# A Nanobody on a PH Domain, One Replacement at a Time

The surface in question is mixed: exposed strand edges, the end of a helix, and the loop that follows it. It belongs to the FACT complex subunit SSRP1/POB3 N-terminal PH domain-containing protein from Mesangiospermae, part of a histone chaperone. The binder is a nanobody, whose three CDR loops usually do most of the gripping.

Target sequence: MLCLVAMEIRGRKNPGQLKIFSGGILWKKQGGGKAVEVDKADIVGVTWMKVPKTNQLGVQIKDGLYYKFIGFRDQDVTSLTNYFQNTCGLTPAEKQLSVSGRNWGEVDLSGQ

Starting nanobody: EVQLVESGGGLVQAGGSLRLSCVASGISLKNYANAWYRQPPGNERDWVATINSKGADYADSVKGRFTVSRDNAKNTLYLQMNSLEPEDTATYYCWDSQEMIWGQGTLVTVSS

In silico complex, binder last:
């Protein structure tokens, strides 16, 4: 499964492609230069956030890193939820956008 | 309001055992991933164990000695710690994937 989604880095959207495998997920930046590979065993939690035209995925890693991916279609949400539940044993949380709910490893400063 | 409250920490001799509890309120732990982390004095917070719908996973340093479990009727996460060593001395935190929150921690001191 392949999703065209951005990864948020320091508040900026970086377009790219997300691919899922039996062993985890891989995101590659459009145009090259950066890739992020996450072993499913390293994922401790996942969160969907619904916004007006798209869905965002938060992925919490056991070492404290937190990745945010932006631009999922509703059908992608269904497919990825099944992947996380069936392959990773994780039920995604659903969350409203909030400044009070800080994630471990996330920098919550303007421009960070 | 959602809270996680750890308890069961204390002073124990090397080779001893201790069971930590984390009582959740305002959320149900059932069907979601939960984790234990620890922060040794003067060090960063380290992942210890995760429990999810597929089972449990452990850091190499605690595998075979620690067991994570849940009692859904009591909405409580447990960490059974056996064969304790001085390097297990840390403040232990529980973490919830639904709200991405920490408890206040419980101190475990293992003396030789």
């Amino acid at each position: 499964m392949l999703c065209l989604v951005a990864m948020e880095i320091r508040g900026r959207k970086n377009p790219g492609q997300l691919k899922i495998f039996s062993g985890g997920i891989l995101w590659k930046k459009q145009g090259g230069g950066k890739a992020v590979e996450v072993d499913k065993a390293d994922i401790v939690g996942v969160t969907w956030m619904k916004v007006p035209k798209t869905n965002q995925l938060g992925v919490q890693i056991k070492d404290g890193l937190y990745y945010k991916f932006i631009g999922f279609r509703d059908q992608d949400v269904t497919s990825l939820t099944n992947y996380f539940q069936n392959t990773c044993g994780l039920t995604p949380a659903e969350k409203q956008l909030s400044v009070s709910g800080r994630n471990w490893g996330e920098v919550d400063l303007s421009g960070q | 309001e959602v809270q996680l409250v750890e308890s069961g920490g204390g002073l124990v001799q090397a080779g001893g055992s201790l069971r930590l509890s984390c009582v959740a309120s305002g959320i149900s732990l059932k069907n979601y991933a939960n984790a234990w982390y620890r922060q040794p004095p003067g060090n960063e917070r380290d992942w210890v164990a995760t429990i999810n719908s597929k089972g449990a996973d452990y850091a190499d340093s605690v595998k075979g000695r620690f067991t994570v479990s849940r009692d859904n009727a009591k909405n409580t996460l447990y960490l059974q710690m056996n064969s304790l060593e001085p390097e297990d001395t840390a403040t232990y935190y529980c973490w919830d994937s639904q709200e991405m929150i920490w408890g206040q921690g419980t101190l475990v001191t293992v003396s030789s």

On the target, the strands offer Val44, Thr47, Gln60, Tyr66, Ala93 and Lys95. The helix end runs from Gln85 to Cys88, and Gly89 to Pro92 form the loop. Greasy, polar and charged groups sit close together here. Every structure and every change in binding described below comes from a prediction model, and none has been tested in the lab.

## 1. S97A

What happens when Ser97, in the binder's CDR3, gives up its hydroxyl and becomes alanine?

The mutant is a poorer predicted binder, so the starting design remains the reference. Neither version settles into a placement the model trusts, so no contact can explain the drop. All that is certain is that a small polar side chain becomes a small nonpolar one.

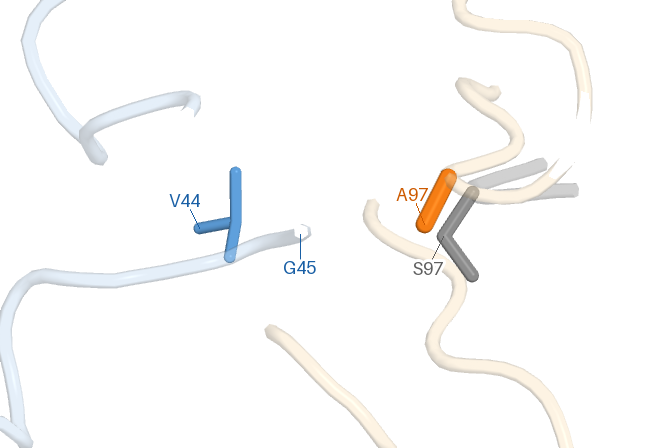
S97A in close-up, with the old side chain gray, the new one orange, and the target's Val44 and Gly45 blue. These views use one predicted model apiece and draw its polar contacts as dashes; the text follows the consensus of the predictions, so the two can differ.

## 2. E99I

Two positions along CDR3 sits Glu99. Can its negative charge be traded for the branched, greasy side chain of isoleucine?

Predicted affinity is lower, and the reference stays. Again there is no reliable placement before or after. Losing the charge may be what hurts, but the contacts cannot confirm it.

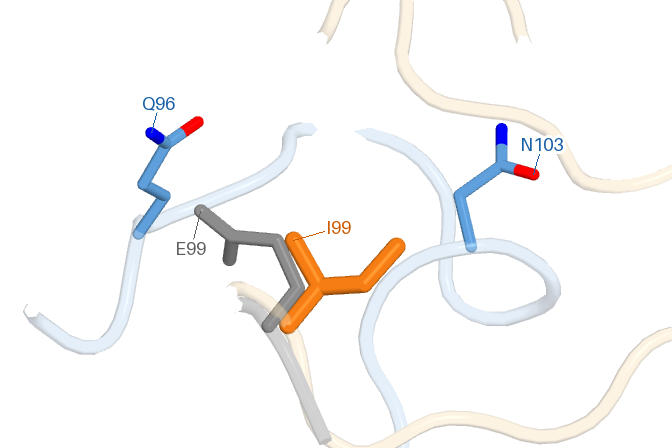
E99I in close-up, the old binder laid onto the new pose, with the target's Gln96 and Asn103.

## 3. Y32L/N52L

Now two loops change at once: Tyr32 in CDR1 and Asn52 in CDR2 both become leucine. Does more grease help?

This mutant is expected to be a weaker binder, and the reference is unchanged. An aromatic ring and a polar amide are both gone, but with no dependable pose on either side, neither loss can be singled out.

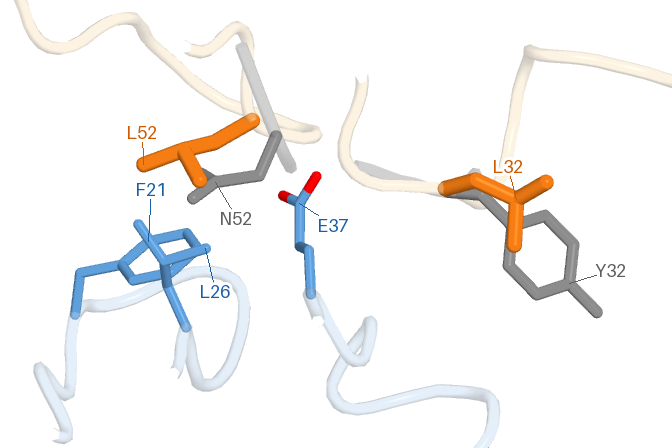
Y32L/N52L in close-up, the old binder laid onto the new pose, with the target's Phe21, Leu26 and Glu37.

## 4. D57T/M100Q

What if Asp57 in CDR2 loses its charge to become threonine, while Met100 in CDR3 becomes the polar glutamine?

The modelled interaction gets much stronger, and this mutant becomes the reference. A trusted placement appears where there was none: Thr57 rests against the target's Ala41, and Gln100 hydrogen-bonds to its Thr47. Polar Gln100 probably suits polar Thr47 better than methionine would, but the two replacements arrive together and the credit cannot be divided.

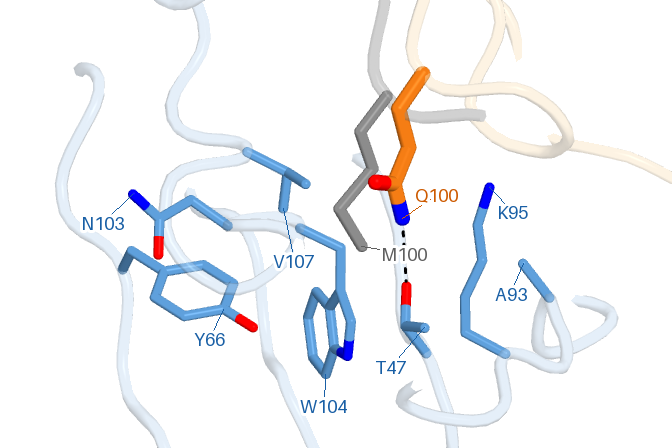
M100Q, from the D57T/M100Q mutant, in close-up with the target's Thr47, Tyr66, Ala93, Lys95, Asn103, Trp104 and Val107.

## 5. Q98R

Gln98 in CDR3 is polar but uncharged. Does a longer, positive arginine change anything?

Predicted affinity hardly moves, and the reference stays. Both side chains only brush the target's Ala93 and Lys95. With such light contact before and after, a neutral result is unsurprising.

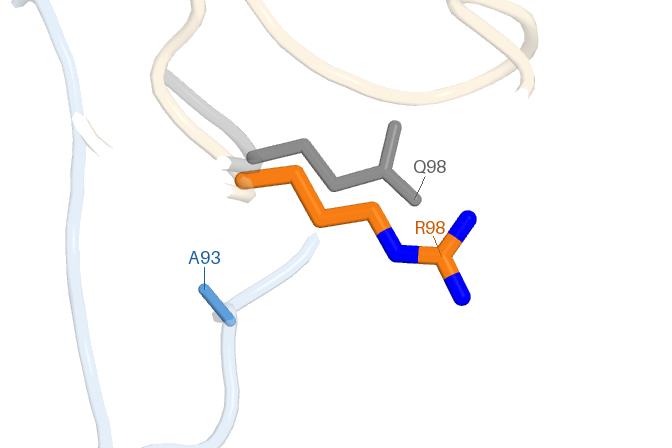
Q98R in close-up with the target's Ala93.

## 6. T50V

Threonine and valine have almost the same shape, but only threonine carries a hydroxyl. Does that matter at position 50, in CDR2?

It appears to matter a great deal: this is a far poorer predicted binder, and the reference holds. Thr50 lies against the target's Val44, whereas with Val50 the model no longer commits to a placement. The contacts don't explain why, since valine should also tolerate a greasy neighbor.

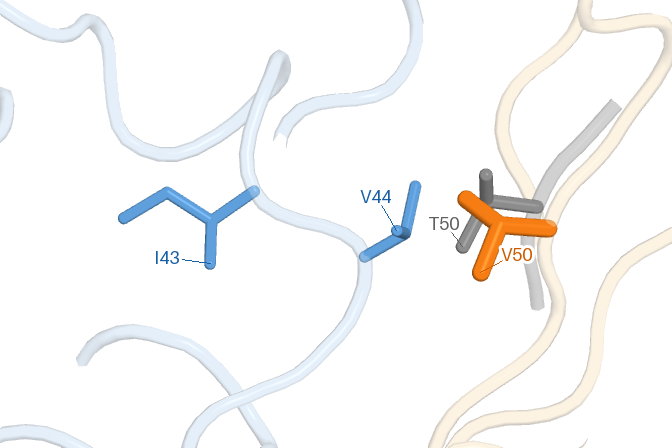
T50V in close-up with the target's Ile43 and Val44.

## 7. Q100R

Back to position 100, where the reference now has glutamine. What does a longer, positively charged arginine do there?

It brings a predicted gain, and the mutant becomes the reference. Gln100 bonds to the target's Thr47; Arg100 instead hydrogen-bonds to Gln60 and lies against Tyr66. The likely reason is reach, as the longer side chain engages two residues rather than one. The gain comes even though Thr57 loses its contact with Ala41.

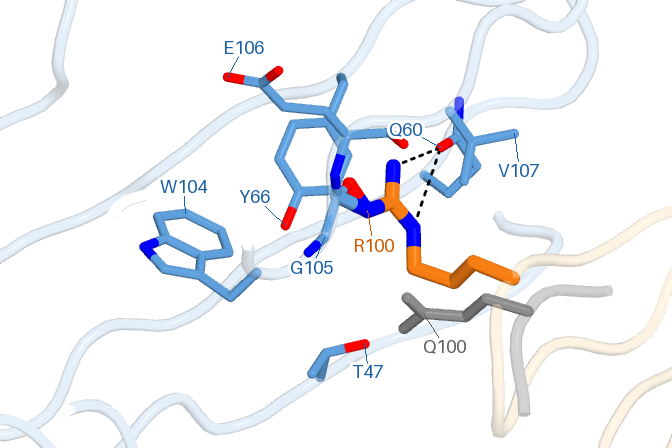
Q100R in close-up with the target's Thr47, Gln60, Tyr66, Trp104, Gly105, Glu106 and Val107.

## 8. S53L

Ser53 in CDR2 is small and polar. Should it become leucine, which is larger and greasy?

The mutant is a better predicted binder and becomes the reference. Ser53 touches the target's Gly89 in three ways: a bond between the two backbones, a side-chain hydrogen bond to Gly89's backbone, and packing. Leu53 keeps the first and last but loses the side-chain bond, and Thr50 lets go of Val44. Perhaps leucine's larger nonpolar surface more than repays those losses.

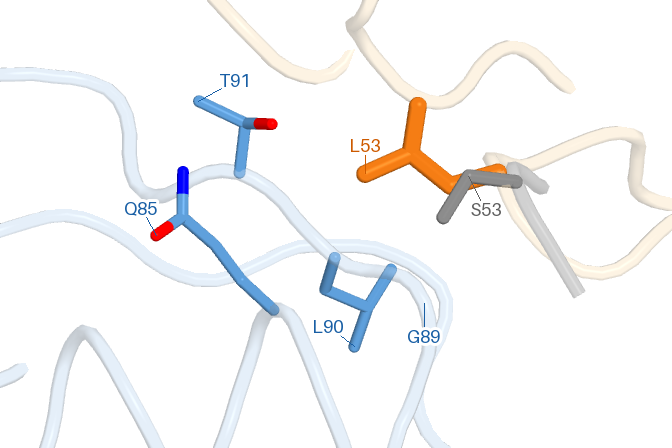
S53L in close-up with the target's Gln85, Gly89, Leu90 and Thr91.

## 9. R100H

Histidine is shorter than arginine, but it can still form hydrogen bonds. Can it stand in at position 100?

Predicted affinity is much lower, and the reference stays. His100 bonds to the target's Thr47, giving up Gln60 and Tyr66, and the binder's Tyr37 loses its contact with the target's Lys62. Histidine is probably too short to do arginine's job. Gln100, also shorter, bonded to Thr47 and was the weaker predicted choice too.

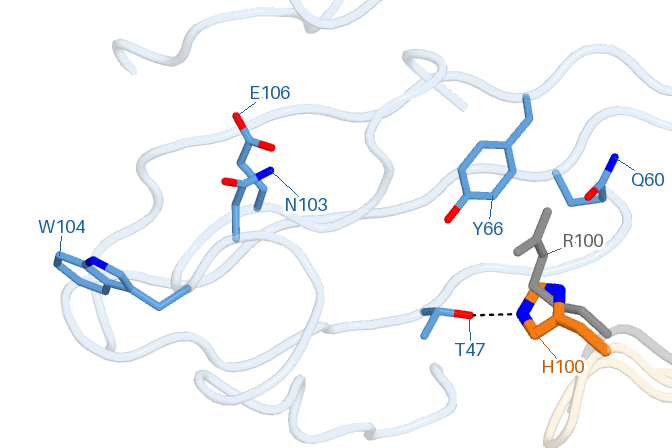
R100H in close-up with the target's Thr47, Gln60, Tyr66, Asn103, Trp104 and Glu106.

## 10. Y32F/L53W

If leucine works at 53, what about the still larger tryptophan, paired with a Tyr32 that loses only its hydroxyl?

The pair is expected to be a much weaker binder, and the reference is kept. Before, Tyr32 lies against the target's Thr91, and Leu53 holds Gly89 through packing and a backbone bond. Afterwards no placement is trusted. Tryptophan's bulk may be too much here, but the paired change leaves that unproven.

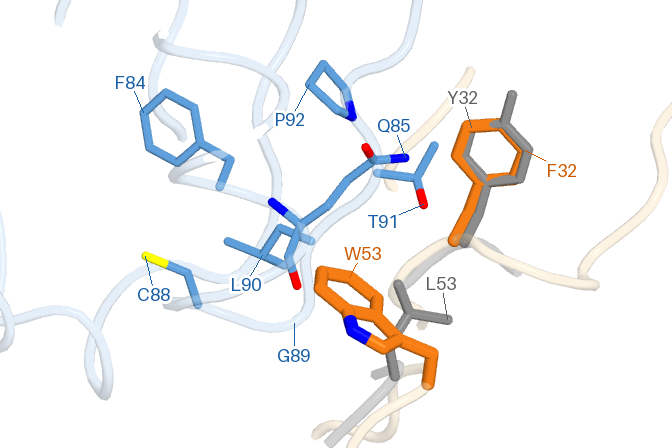
Y32F/L53W in close-up, the variant laid onto the earlier design's pose, with the target's Phe84, Gln85, Cys88, Gly89, Leu90, Thr91 and Pro92.

## 11. S97K/Q98K

Can the tip of CDR3 carry two neighboring lysines in place of Ser97 and Gln98?

The modelled interaction gets far weaker, and the reference remains. Ser97 grazes the target's Val44, Gly45, Thr47 and Ala93, and Gln98 grazes Ala93 and Lys95; with the lysines, the confident placement is gone. Added positive charge near Lys95 may be unwelcome. Yet Q98R alone was neutral in an earlier reference, so the pair, or position 97, may matter more.

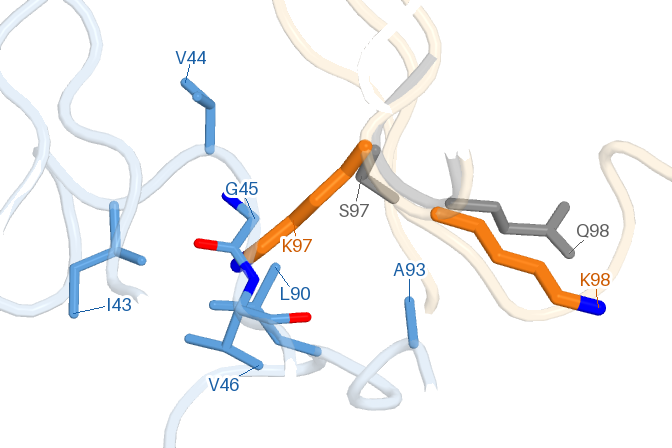
S97K/Q98K in close-up, the variant laid onto the earlier design's pose, with the target's Ile43, Val44, Gly45, Val46, Leu90 and Ala93.

## 12. Q98Y

Gln98 makes only light contact. Would a large aromatic tyrosine use the space better?

It makes a poorer predicted binder, and the reference stands. Oddly, the contacts look richer: Tyr98 packs against the target's Ala93 and Lys95, and its side chain hydrogen-bonds to the backbone of Glu94. Nothing in them accounts for the loss, a reminder that more contact does not always bring a better prediction.

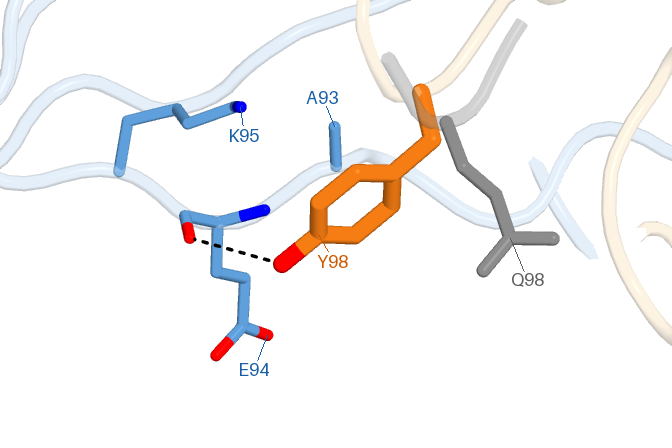
Q98Y in close-up with the target's Ala93, Glu94 and Lys95.

## 13. Q98L

What if position 98 takes leucine, similar in size to glutamine but with no polar group?

There is a large predicted loss, and the reference stays. Leu98 sits more firmly against the target's Ala93 but no longer meets Lys95. A purely greasy side chain probably suits this partly charged spot badly.

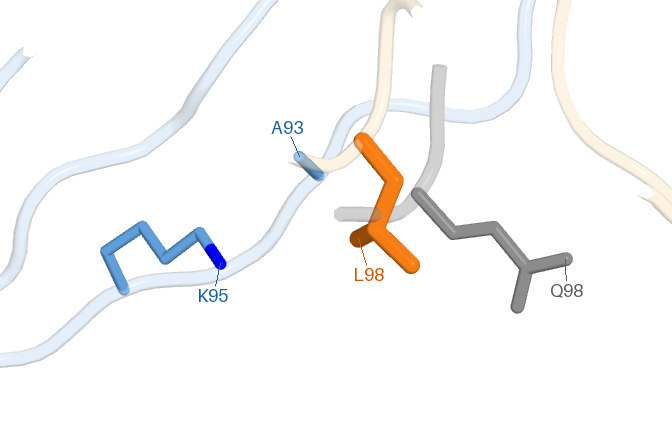
Q98L in close-up with the target's Ala93 and Lys95.

## 14. K54L

Lys54 in CDR2 is long and positive. Does leucine, which keeps some of the bulk but none of the charge, serve as well?

No: predicted affinity falls sharply, and the reference is unchanged. Lys54's side chain hydrogen-bonds to the backbone of the target's Asn86 and lies along Thr87, Cys88 and Gly89. Leucine cannot make such a bond, which may be why the confident placement disappears.

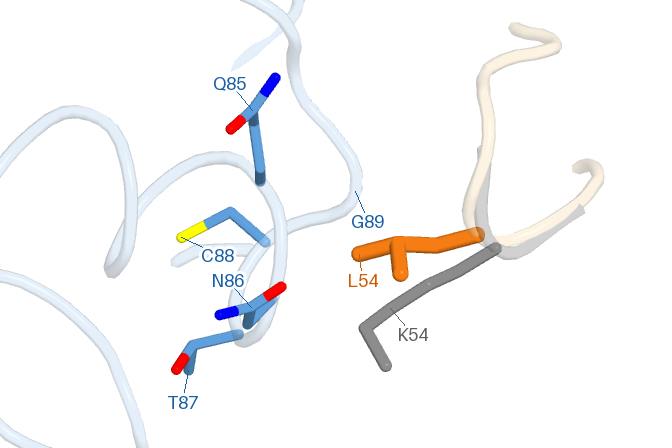
K54L in close-up, the variant laid onto the earlier design's pose, with the target's Gln85, Asn86, Thr87, Cys88 and Gly89.

## 15. K54Q

Glutamine can form hydrogen bonds. Is that enough at position 54?

Apparently not, as this too is a far weaker predicted binder, and the reference stays. Gln54 bonds to the backbone of the target's Thr87 instead of Asn86, and still touches Cys88 and Gly89. Tyr37 also loses Lys62. Lysine's extra length and charge are the likely difference.

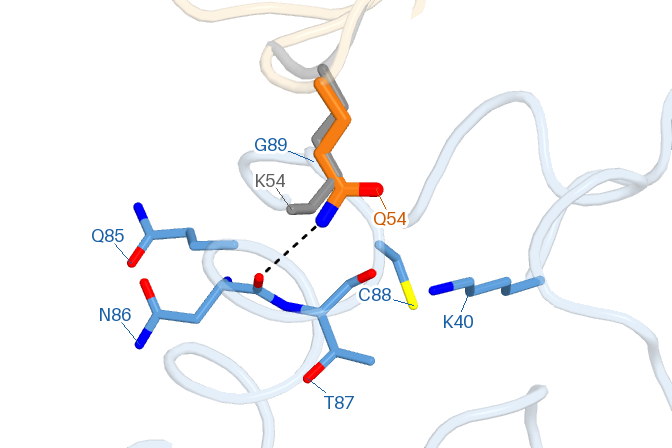
K54Q in close-up with the target's Lys40, Gln85, Asn86, Thr87, Cys88 and Gly89.

## 16. Y32R/N52G

Suppose Tyr32 becomes a charged arginine, while Asn52 becomes glycine and loses its side chain. Can the interface absorb both?

The mutant is a much poorer predicted binder, and the reference is retained. Tyr32's packing on the target's Thr91 and Asn52's on Gly89 both vanish, along with any trusted placement for the new residues. Lost packing is a fair inference, though the two shares cannot be separated.

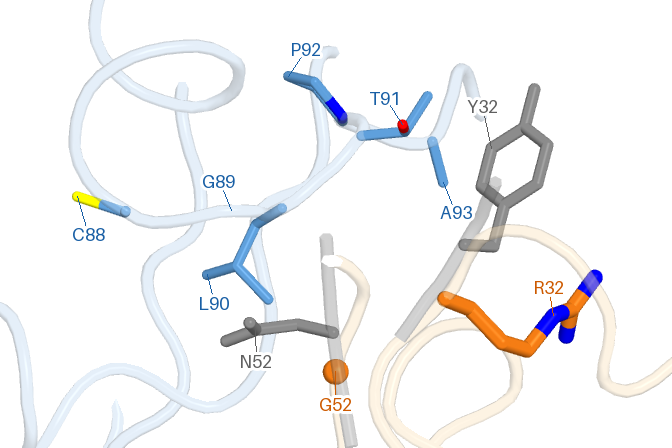
Y32R/N52G in close-up with the target's Cys88, Gly89, Leu90, Thr91, Pro92 and Ala93.

## What this target wants from a binder

The best design overall is the S53L mutant, which also carries D57T and, in place of Met100, arginine. It is a far better predicted binder than the starting nanobody.

Final nanobody: EVQLVESGGGLVQAGGSLRLSCVASGISLKNYANAWYRQPPGNERDWVATINLKGATYADSVKGRFTVSRDNAKNTLYLQMNSLEPEDTATYYCWDSQERIWGQGTLVTVSS

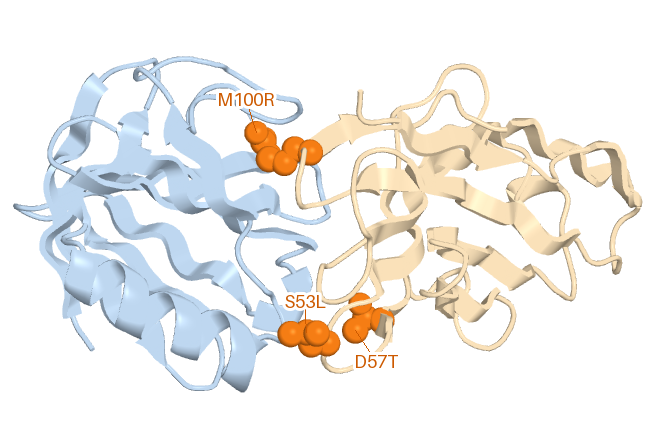
The whole final complex, target pale blue and binder pale orange, with the side chains that differ from the start as orange spheres.

The predictions favor a binder that grips both the helix end with its loop and the neighboring strands. At the helix end, position 54 wants lysine; neither a greasy nor a shorter polar side chain replaces it. Position 53, over Gly89, favors a mid-sized greasy residue such as leucine over serine, while tryptophan is doubtful, having been tried only alongside Y32F. Tyr32 and Asn52 look worth keeping for their packing on Thr91 and Gly89, though they were only ever changed in pairs.

On the strands, position 100 wants arginine's length to reach Gln60 and Tyr66; glutamine and histidine both do less well. Glu99 forms a salt bridge with the target's Lys95 in the final model, which fits the loss seen with isoleucine. Position 98 should stay polar and lightly placed: arginine is tolerated, tyrosine and especially leucine are not favored. Ser97 is best left small and polar, although its lysine test was a joint one. Thr50 should also stay, for reasons the contacts do not reveal, since its touch on Val44 is absent from the best design.

What to avoid, then, is grease beside Lys95, shortened side chains at 54 and 100, and the assumption that more contact means tighter predicted binding.